Q: What are the target and the starting design?

A: The target is a Streptococcus pneumoniae ABC transporter ATP-binding protein, possibly just one domain of it: MATFIGRTNIIPANLEKRSDGAYIVFSDGYALRMPALDQVEEQAIHVSIRPEEFIKDESGDIEGTISDSVYLGLNTEYFIETGFASKIQVSEESTFEEELQKGNRIRLRINTQKLNIFSADGSQNLIKGVNHGM

The binder is a helical, 93-residue minibinder: DEEDIERELERIRKRRRIEELLEEIAEILKEYFDEDQVDFLIYLIEEAAENGDFDEYRIYEILGKFAKDDDQAYEIITRLYPLLEELEKLINN

Co-folded model of the target and the binder:
Amino acid sequence: MATFIGRTNIIPANLEKRSDGAYIVFSDGYALRMPALDQVEEQAIHVSIRPEEFIKDESGDIEGTISDSVYLGLNTEYFIETGFASKIQVSEESTFEEELQKGNRIRLRINTQKLNIFSADGSQNLIKGVNHGM
Amino acid sequence: DEEDIERELERIRKRRRIEELLEEIAEILKEYFDEDQVDFLIYLIEEAAENGDFDEYRIYEILGKFAKDDDQAYEIITRLYPLLEELEKLINN
Repeated sequence: MATFIGRTNIIPANLEKRSDGAYIVFSDGYALRMPALDQVEEQAIHVSIRPEEFIKDESGDIEGTISDSVYLGLNTEYFIETGFASKIQVSEESTFEEELQKGNRIRLRINTQKLNIFSADGSQNLIKGVNHGM
Repeated sequence: DEEDIERELERIRKRRRIEELLEEIAEILKEYFDEDQVDFLIYLIEEAAENGDFDEYRIYEILGKFAKDDDQAYEIITRLYPLLEELEKLINN
């Protein structure tokens, strides 16, 4: 199947309730605290994460391996394997420095302020469907 | 050697046509749904195609979850049909 550069990443996960509130929990156990979902019941979900919302960060809690890269000028697009997804797209501003190559390890964090969280079938956006005052 | 080059060119053309079809589908869907919903709909269409579960009934079921009623879902599938038919042929070729 063709992979489009720059398309949002849609990743299956679960909304779990823990002692301090709601978490999105990915298939490998990676979990993110999501206060916006505190009033939403536990359920299977899909997380939509745009390529630029995966942020390269050496202290990040996501570890991945670069499977491909595409130089686009101001930005470089990486295709990355992680424990929770066999292929994610990550967009990073290009630098003068050596760009990461296939086989290189990378650490990431997610910008949780820019996610969309969908019900399992995708019909309901759980962030927008929750009373967050926007 | 030249056969390898021609085979690769055909693969590139097919991939490009699939991308064009999905873009056309997305543009139609944007008339009914917001951008985030369209992104998810395209994801489901691609997933159905990847899993061999790509037919008119599956796409109608997908649209039925998003459309306001059955009349809207039917309208949308009717508009998408020529694009979906071509996409199915490309995927199954």

Q: How does it sit?

A: Helix 1 rests against target A2 and F4. On helix 2, F40 and Y43 cover target I10 and H46, while acidic residues pair with target R50 and K128. Every structure and binding effect described here is a computational prediction, not a measurement.

Q: Call the best design so far the template. Which binds more strongly, the template or a mutant with R15G, Y43I, E46R and K65E?

A: The template, by a large predicted margin. The mutant has no reliable pose, so its contacts cannot explain this. Glycine may destabilize helix 1, and isoleucine offers target I10 and H46 less surface than tyrosine.

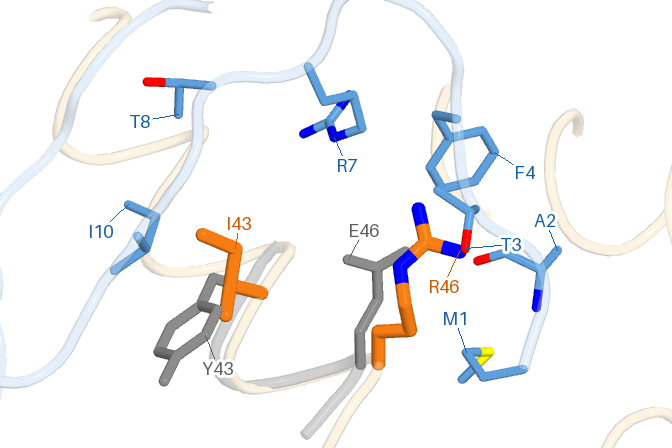
Y43I and E46R overlaid on the template's pose near target F4, R7 and I10, with old side chains gray, new ones orange and target residues blue. Only one of the repeated predictions is pictured each time, with dashes for its possible hydrogen bonds; the text goes by what most predictions agree on, which may be fewer bonds.

Q: Should I12A with R15F enhance or reduce affinity?

A: It is expected to enhance it, and becomes the template. The binder shifts. Where R15 met target A2, F15 lies against target V70, L72, E77 and F79, and A12 grazes the same patch. Binder R11 gains a salt bridge to target D68. An aromatic ring plausibly suits this largely nonpolar surface, though neither substitution is tested alone.

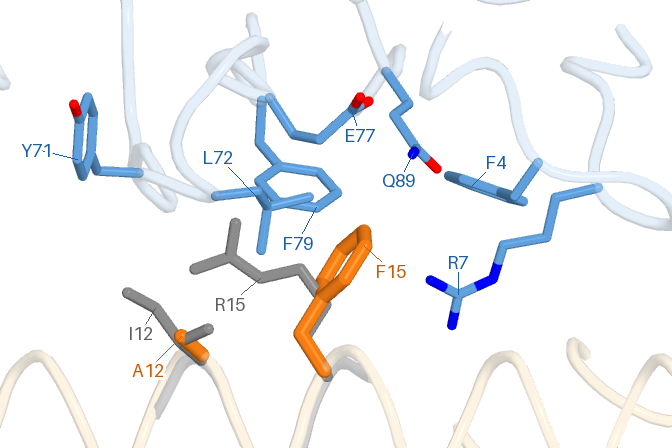
R15F and I12A near target Y71, L72 and F79, with the old binder overlaid on the new pose.

Q: Is E19D with Y43L better, worse or a tie?

A: Worse, by prediction. D19 in helix 1 adds a salt bridge to target R7, and L43 keeps target I10 and adds T8, but binder F40 loses target H46. Aspartate's weak helix preference or the missing ring may outweigh the gains.

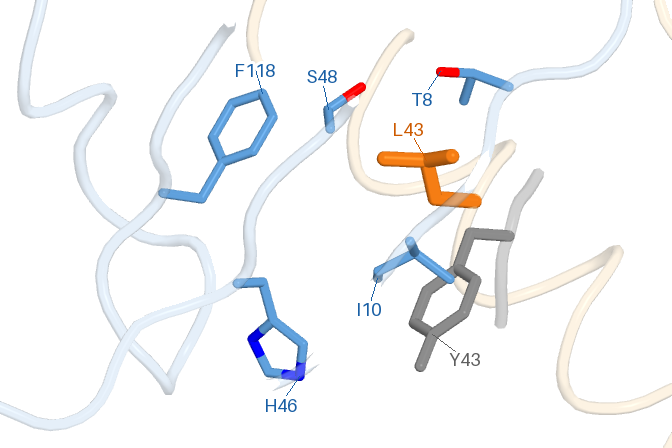
Y43L near target T8, I10 and H46.

Q: Do R11Q and E50L leave the mutant a better or worse binder than the template?

A: Worse in the prediction. Q11 trades arginine's salt bridge to target D68 for a hydrogen bond, and loses the bond to target S69's backbone. Binder position 50 only skims the target either way, so the lost charge at 11 is the likelier cause.

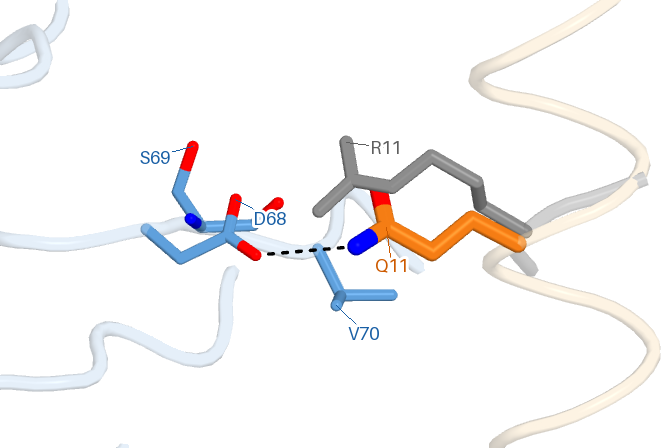
R11Q beside target D68, S69 and V70.

Q: Tighter or looser after E46N?

A: Predicted tighter, and it is carried forward. This helix 2 residue gives up its salt bridge to target R7 and settles against target F4 and I5. As the pose shifts, binder E23 pairs with R7, and I18 and L22 meet target F4 and G6. A shorter, neutral side chain seems to fit this loop better.

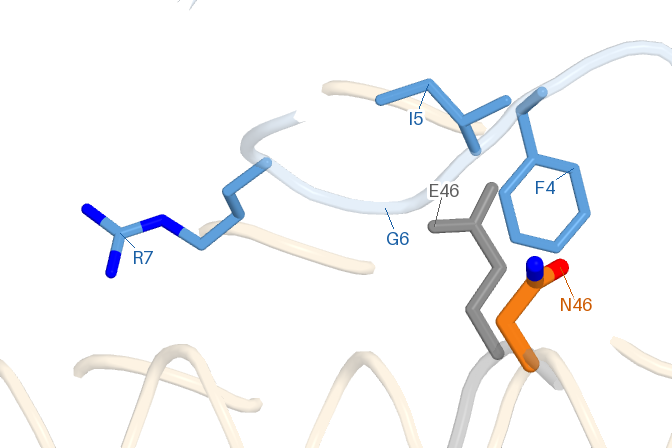
E46N beside the target loop from F4 to R7.

Q: How does F40L with Y43E rank against the template?

A: The template is predicted to be far stronger. Both helix 2 positions lose target H46. E43 hydrogen-bonds to target R7's backbone, but puts a charge against nonpolar I10. This patch probably favors broad rings.

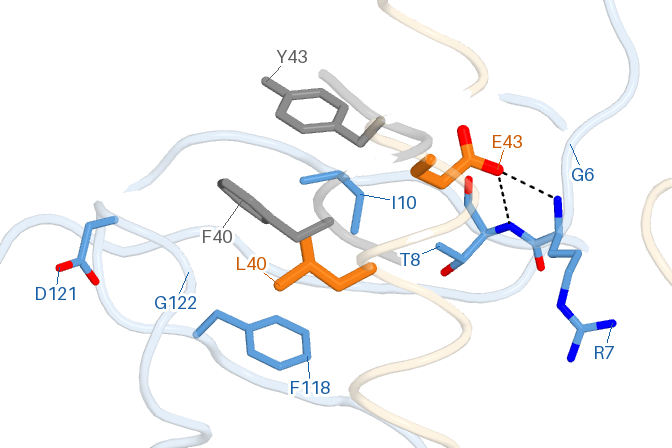
F40L and Y43E near target R7, I10 and F118.

Q: Is L22Q affinity-enhancing or affinity-reducing?

A: Expected to be neither, so the template stays. Glutamine in helix 1 touches target F4 and G6 just as leucine does, suggesting that this spot tolerates a polar side chain.

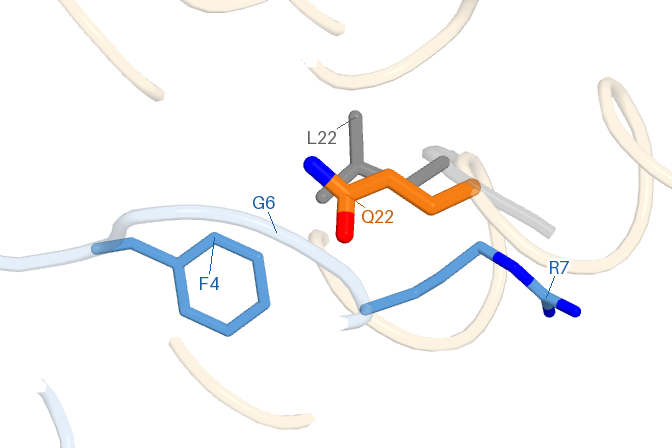
L22Q near target F4, G6 and R7.

Q: Better, worse or tie for E23D with D36G?

A: The prediction is worse. D23 keeps the salt bridge to target R7. G36, early in helix 2, loses aspartate's hydrogen bond to target N125 and most of its contact with F118, and may also loosen the helix.

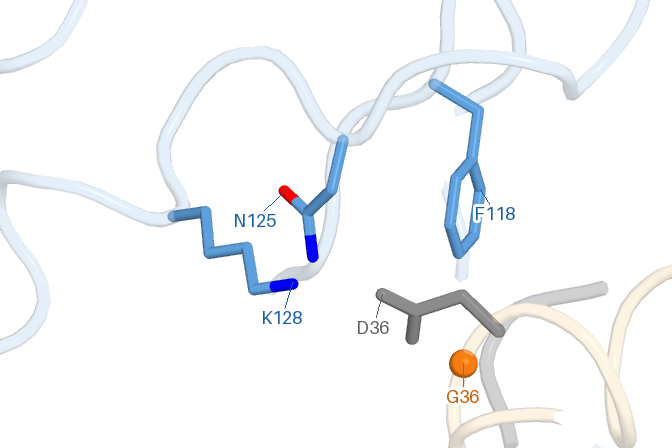
D36G near target F118, N125 and K128.

Q: Does a mutant with E23I, I42T, F66L and I91T hold the target better or worse than the template?

A: Much worse, by prediction. I23 cannot pair with target R7, and T42 slips off it. L66 in helix 3 leaves target G122, and T91 in helix 4 leaves F4. The pose shifts, and no single loss can be blamed.

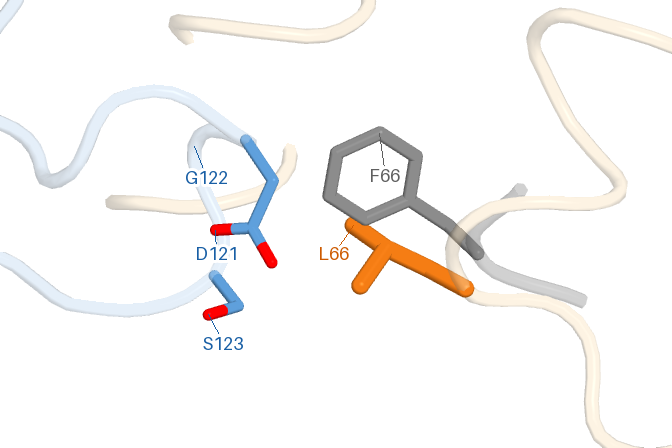
F66L near target D121, G122 and S123.

Q: Tighter or looser with E19M, F40Y, Y43W and E50L?

A: Modelled as tighter, and all four enter the template. M19 reaches target I5 and L72, where glutamate had no stable contact. Y40 adds a hydrogen bond to target H46, W43 covers target I10, and L50 exchanges a salt bridge to target K87 for contact with F4. Binder F15 moves toward target T3 and I5. Extra nonpolar burial probably helps, but the credit is shared.

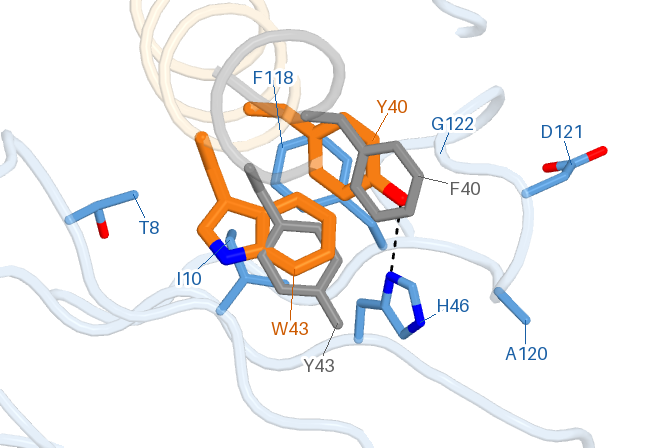
F40Y and Y43W near target I10, H46 and F118.

Q: Which is stronger, the template or R11E, I42T, L50A and F66I together?

A: The template is predicted to be. E11 loses target D68 and S69, as expected for an acid facing an acid, and A50 hardly reaches target F4. T42 keeps target R7, while I66 moves from target G122 to S123.

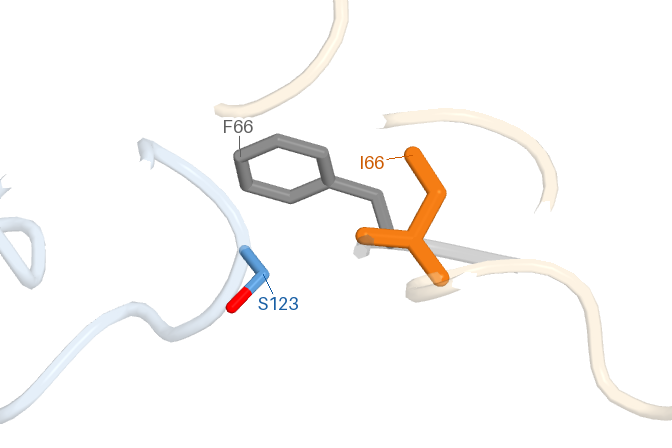
F66I near target S123, with the old binder overlaid on the new pose.

Q: Do M19S and A26P enhance or reduce affinity?

A: A large reduction is expected. S19 loses methionine's hold on target I5 and L72, P26 loses target R7, and the pose shifts. Serine is probably too short, and proline may kink helix 1.

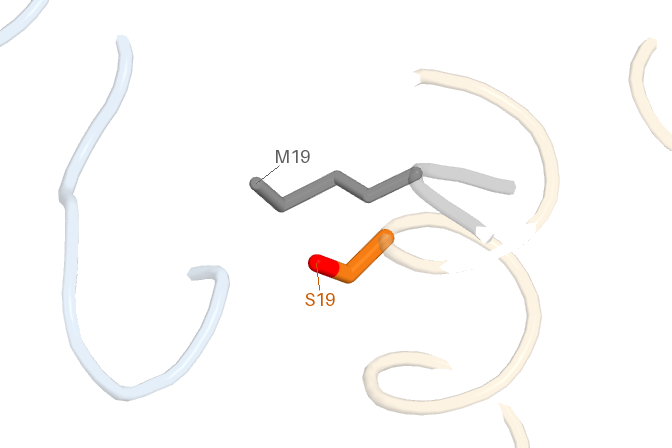
M19S, with the old binder overlaid on the new pose and no target residue close enough to draw.

Q: How would you tag R11Q with N46L: better, worse or tie?

A: Worse, computationally. Q11 only brushes target D68 and V70, without arginine's polar bonds. L46 leaves target F4 and just grazes G6, so greater hydrophobicity brings no closer contact.

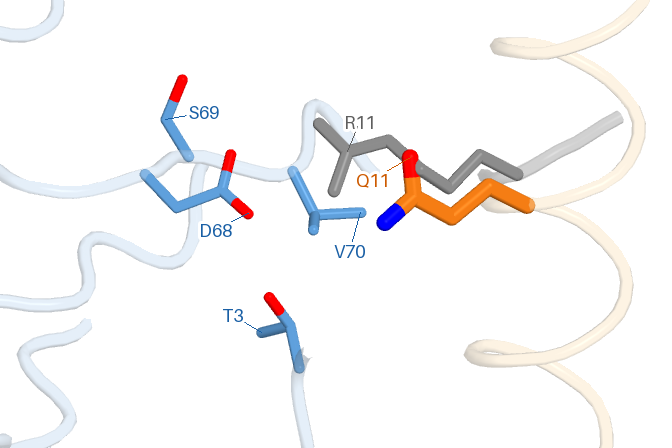
R11Q near target T3, D68 and V70.

Q: With I18F and A26L, does the mutant bind the target better or worse than the template?

A: Far worse in the model. F18 spreads across target F4, I5 and G6, and L26 still meets target R7, but binder F15 and M19 both lose target I5. The added bulk on helix 1 may displace useful neighbors.

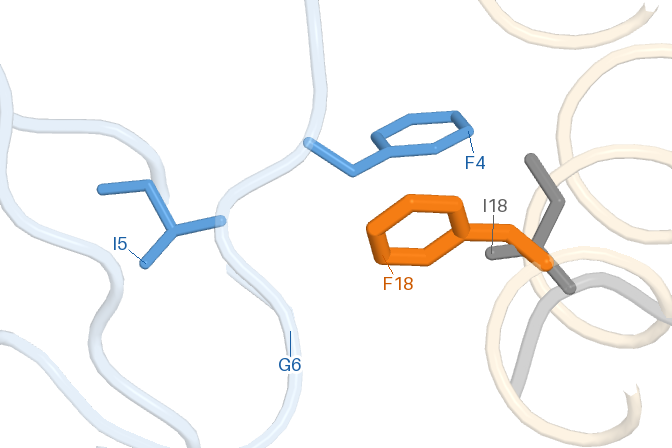
I18F against target F4, I5 and G6.

Q: Tighter or looser after R11D and E35A?

A: Looser, the prediction says. D11 loses target D68 and S69, and A35 in helix 2 loses the salt bridge to target R50. Either broken charge pair could matter.

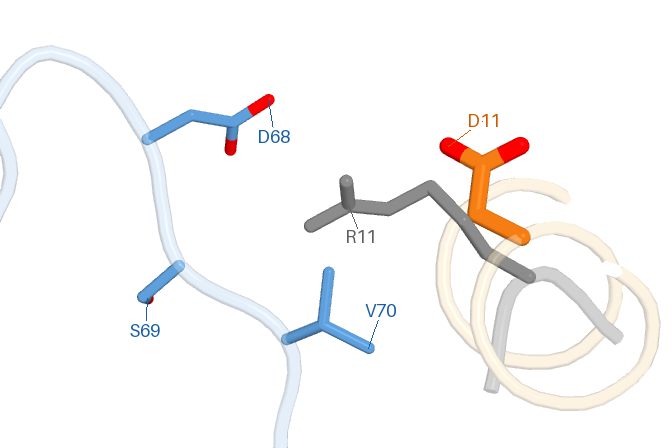
R11D near target D68, S69 and V70.

Q: Rank E35R with Y40F against the template.

A: The template looks much stronger in the prediction. R35 replaces a salt bridge with a positive charge near target R7 and R50, and F40 loses the hydrogen bond to target H46. Repulsion is the likelier culprit, since earlier templates accommodate F40.

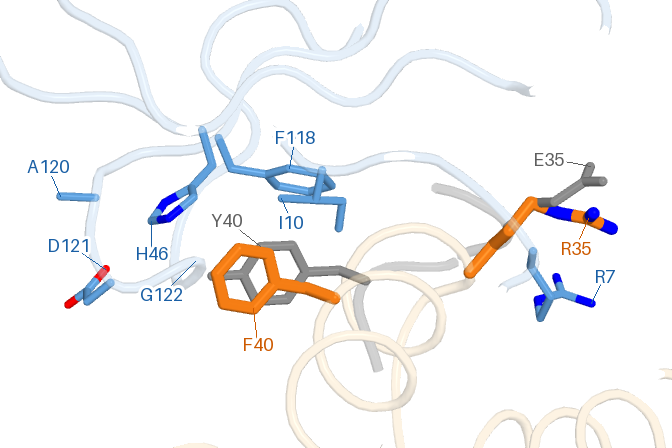
Y40F and E35R near target R7, H46 and F118.

Q: Is L22Q with D36P enhancing or reducing?

A: Expected to be enhancing, and both are kept. Q22 stays against target R7 and gains a hydrogen bond to target I5's backbone. P36 retains target N116 but gives up F118 and the bond to N125. Proline often suits a helix's first turn and may steady helix 2. L22Q alone ties on an earlier template, but that does not isolate proline's role here.

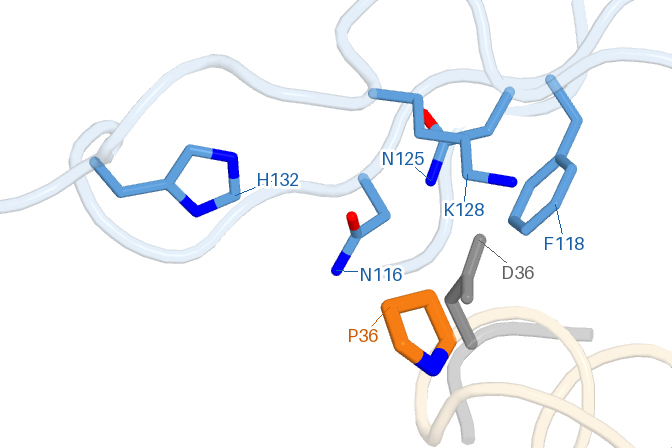
D36P near target N116, F118 and N125.

Q: Better, worse or tie for R11N, R16F, A26P and K65R?

A: Predicted far worse. N11 loses target D68 and S69, and F16 loses arginine's light touch on target Y71 and L72. P26 moves from target R7 to I5, possibly bending helix 1. R65 bonds to target D121's backbone, but the pose shifts and binder F15 loses target T3, I5 and V70.

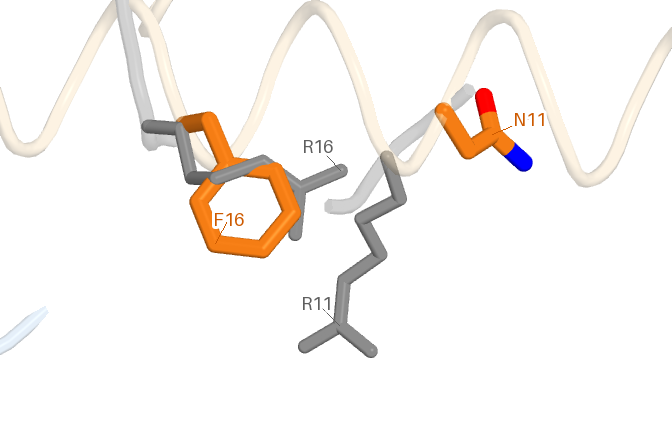
R11N and R16F, with the old binder overlaid on the new pose and no target residue close enough to draw.

Q: Do M19I, Q37N, Y40E and N46P leave the mutant binding the target better or worse than the template?

A: Much worse by prediction, with no dependable pose to show why. E40 would put a charge where a ring covered target I10 and F118, and P46 could disrupt helix 2.

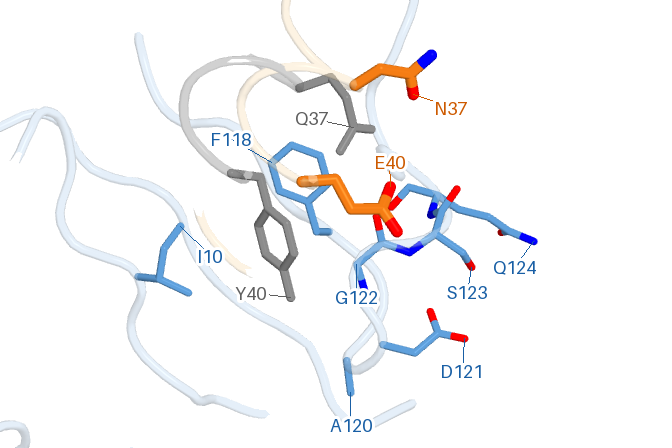
Y40E and Q37N overlaid on the template's pose near target I10, F118 and D121.

Q: Which design is best overall?

A: The one carrying I12A, R15F, E19M, L22Q, D36P, F40Y, Y43W, E46N and E50L. It is predicted to bind far better than the start, with a confidently modelled interface: DEEDIERELERARKFRRIMELQEEIAEILKEYFDEPQVDYLIWLINEAALNGDFDEYRIYEILGKFAKDDDQAYEIITRLYPLLEELEKLINN

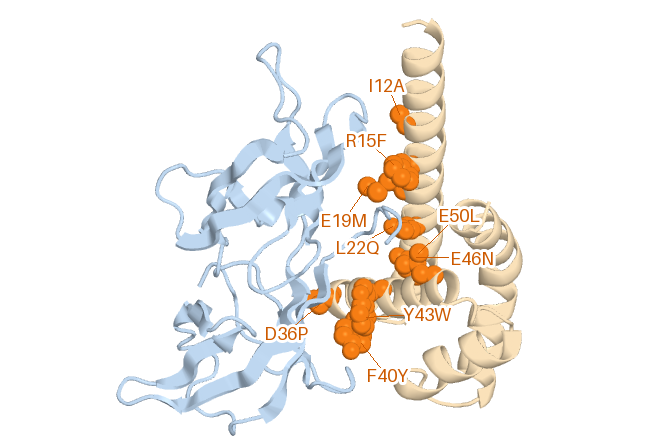
The final complex, with the target pale blue, the binder pale orange and side chains that differ from the start as orange spheres.

Q: What does this target want from a binder?

A: The predictions favor nonpolar cover for the target's T3–I5 stretch and V70, from binder F15, I18, M19, L50 and I91, with compact N46 beside target F4. They favor rings at binder 40 and 43, over the patch formed by target I10, H46 and F118.

Around these, they favor complementary charges: binder R11 facing target D68, and acids at binder 23, 35 and 39 facing target R7 or R50. Binder Q22 offers a hydrogen bond to the target's backbone, and proline is accommodated at binder 36.

They disfavor replacing R11, putting positive charge at binder 35, shrinking or charging the rings at 40 and 43, adding bulk at 18 and 26, and placing proline mid-helix. Most of these lessons come from combined substitutions, so individual contributions remain inferences.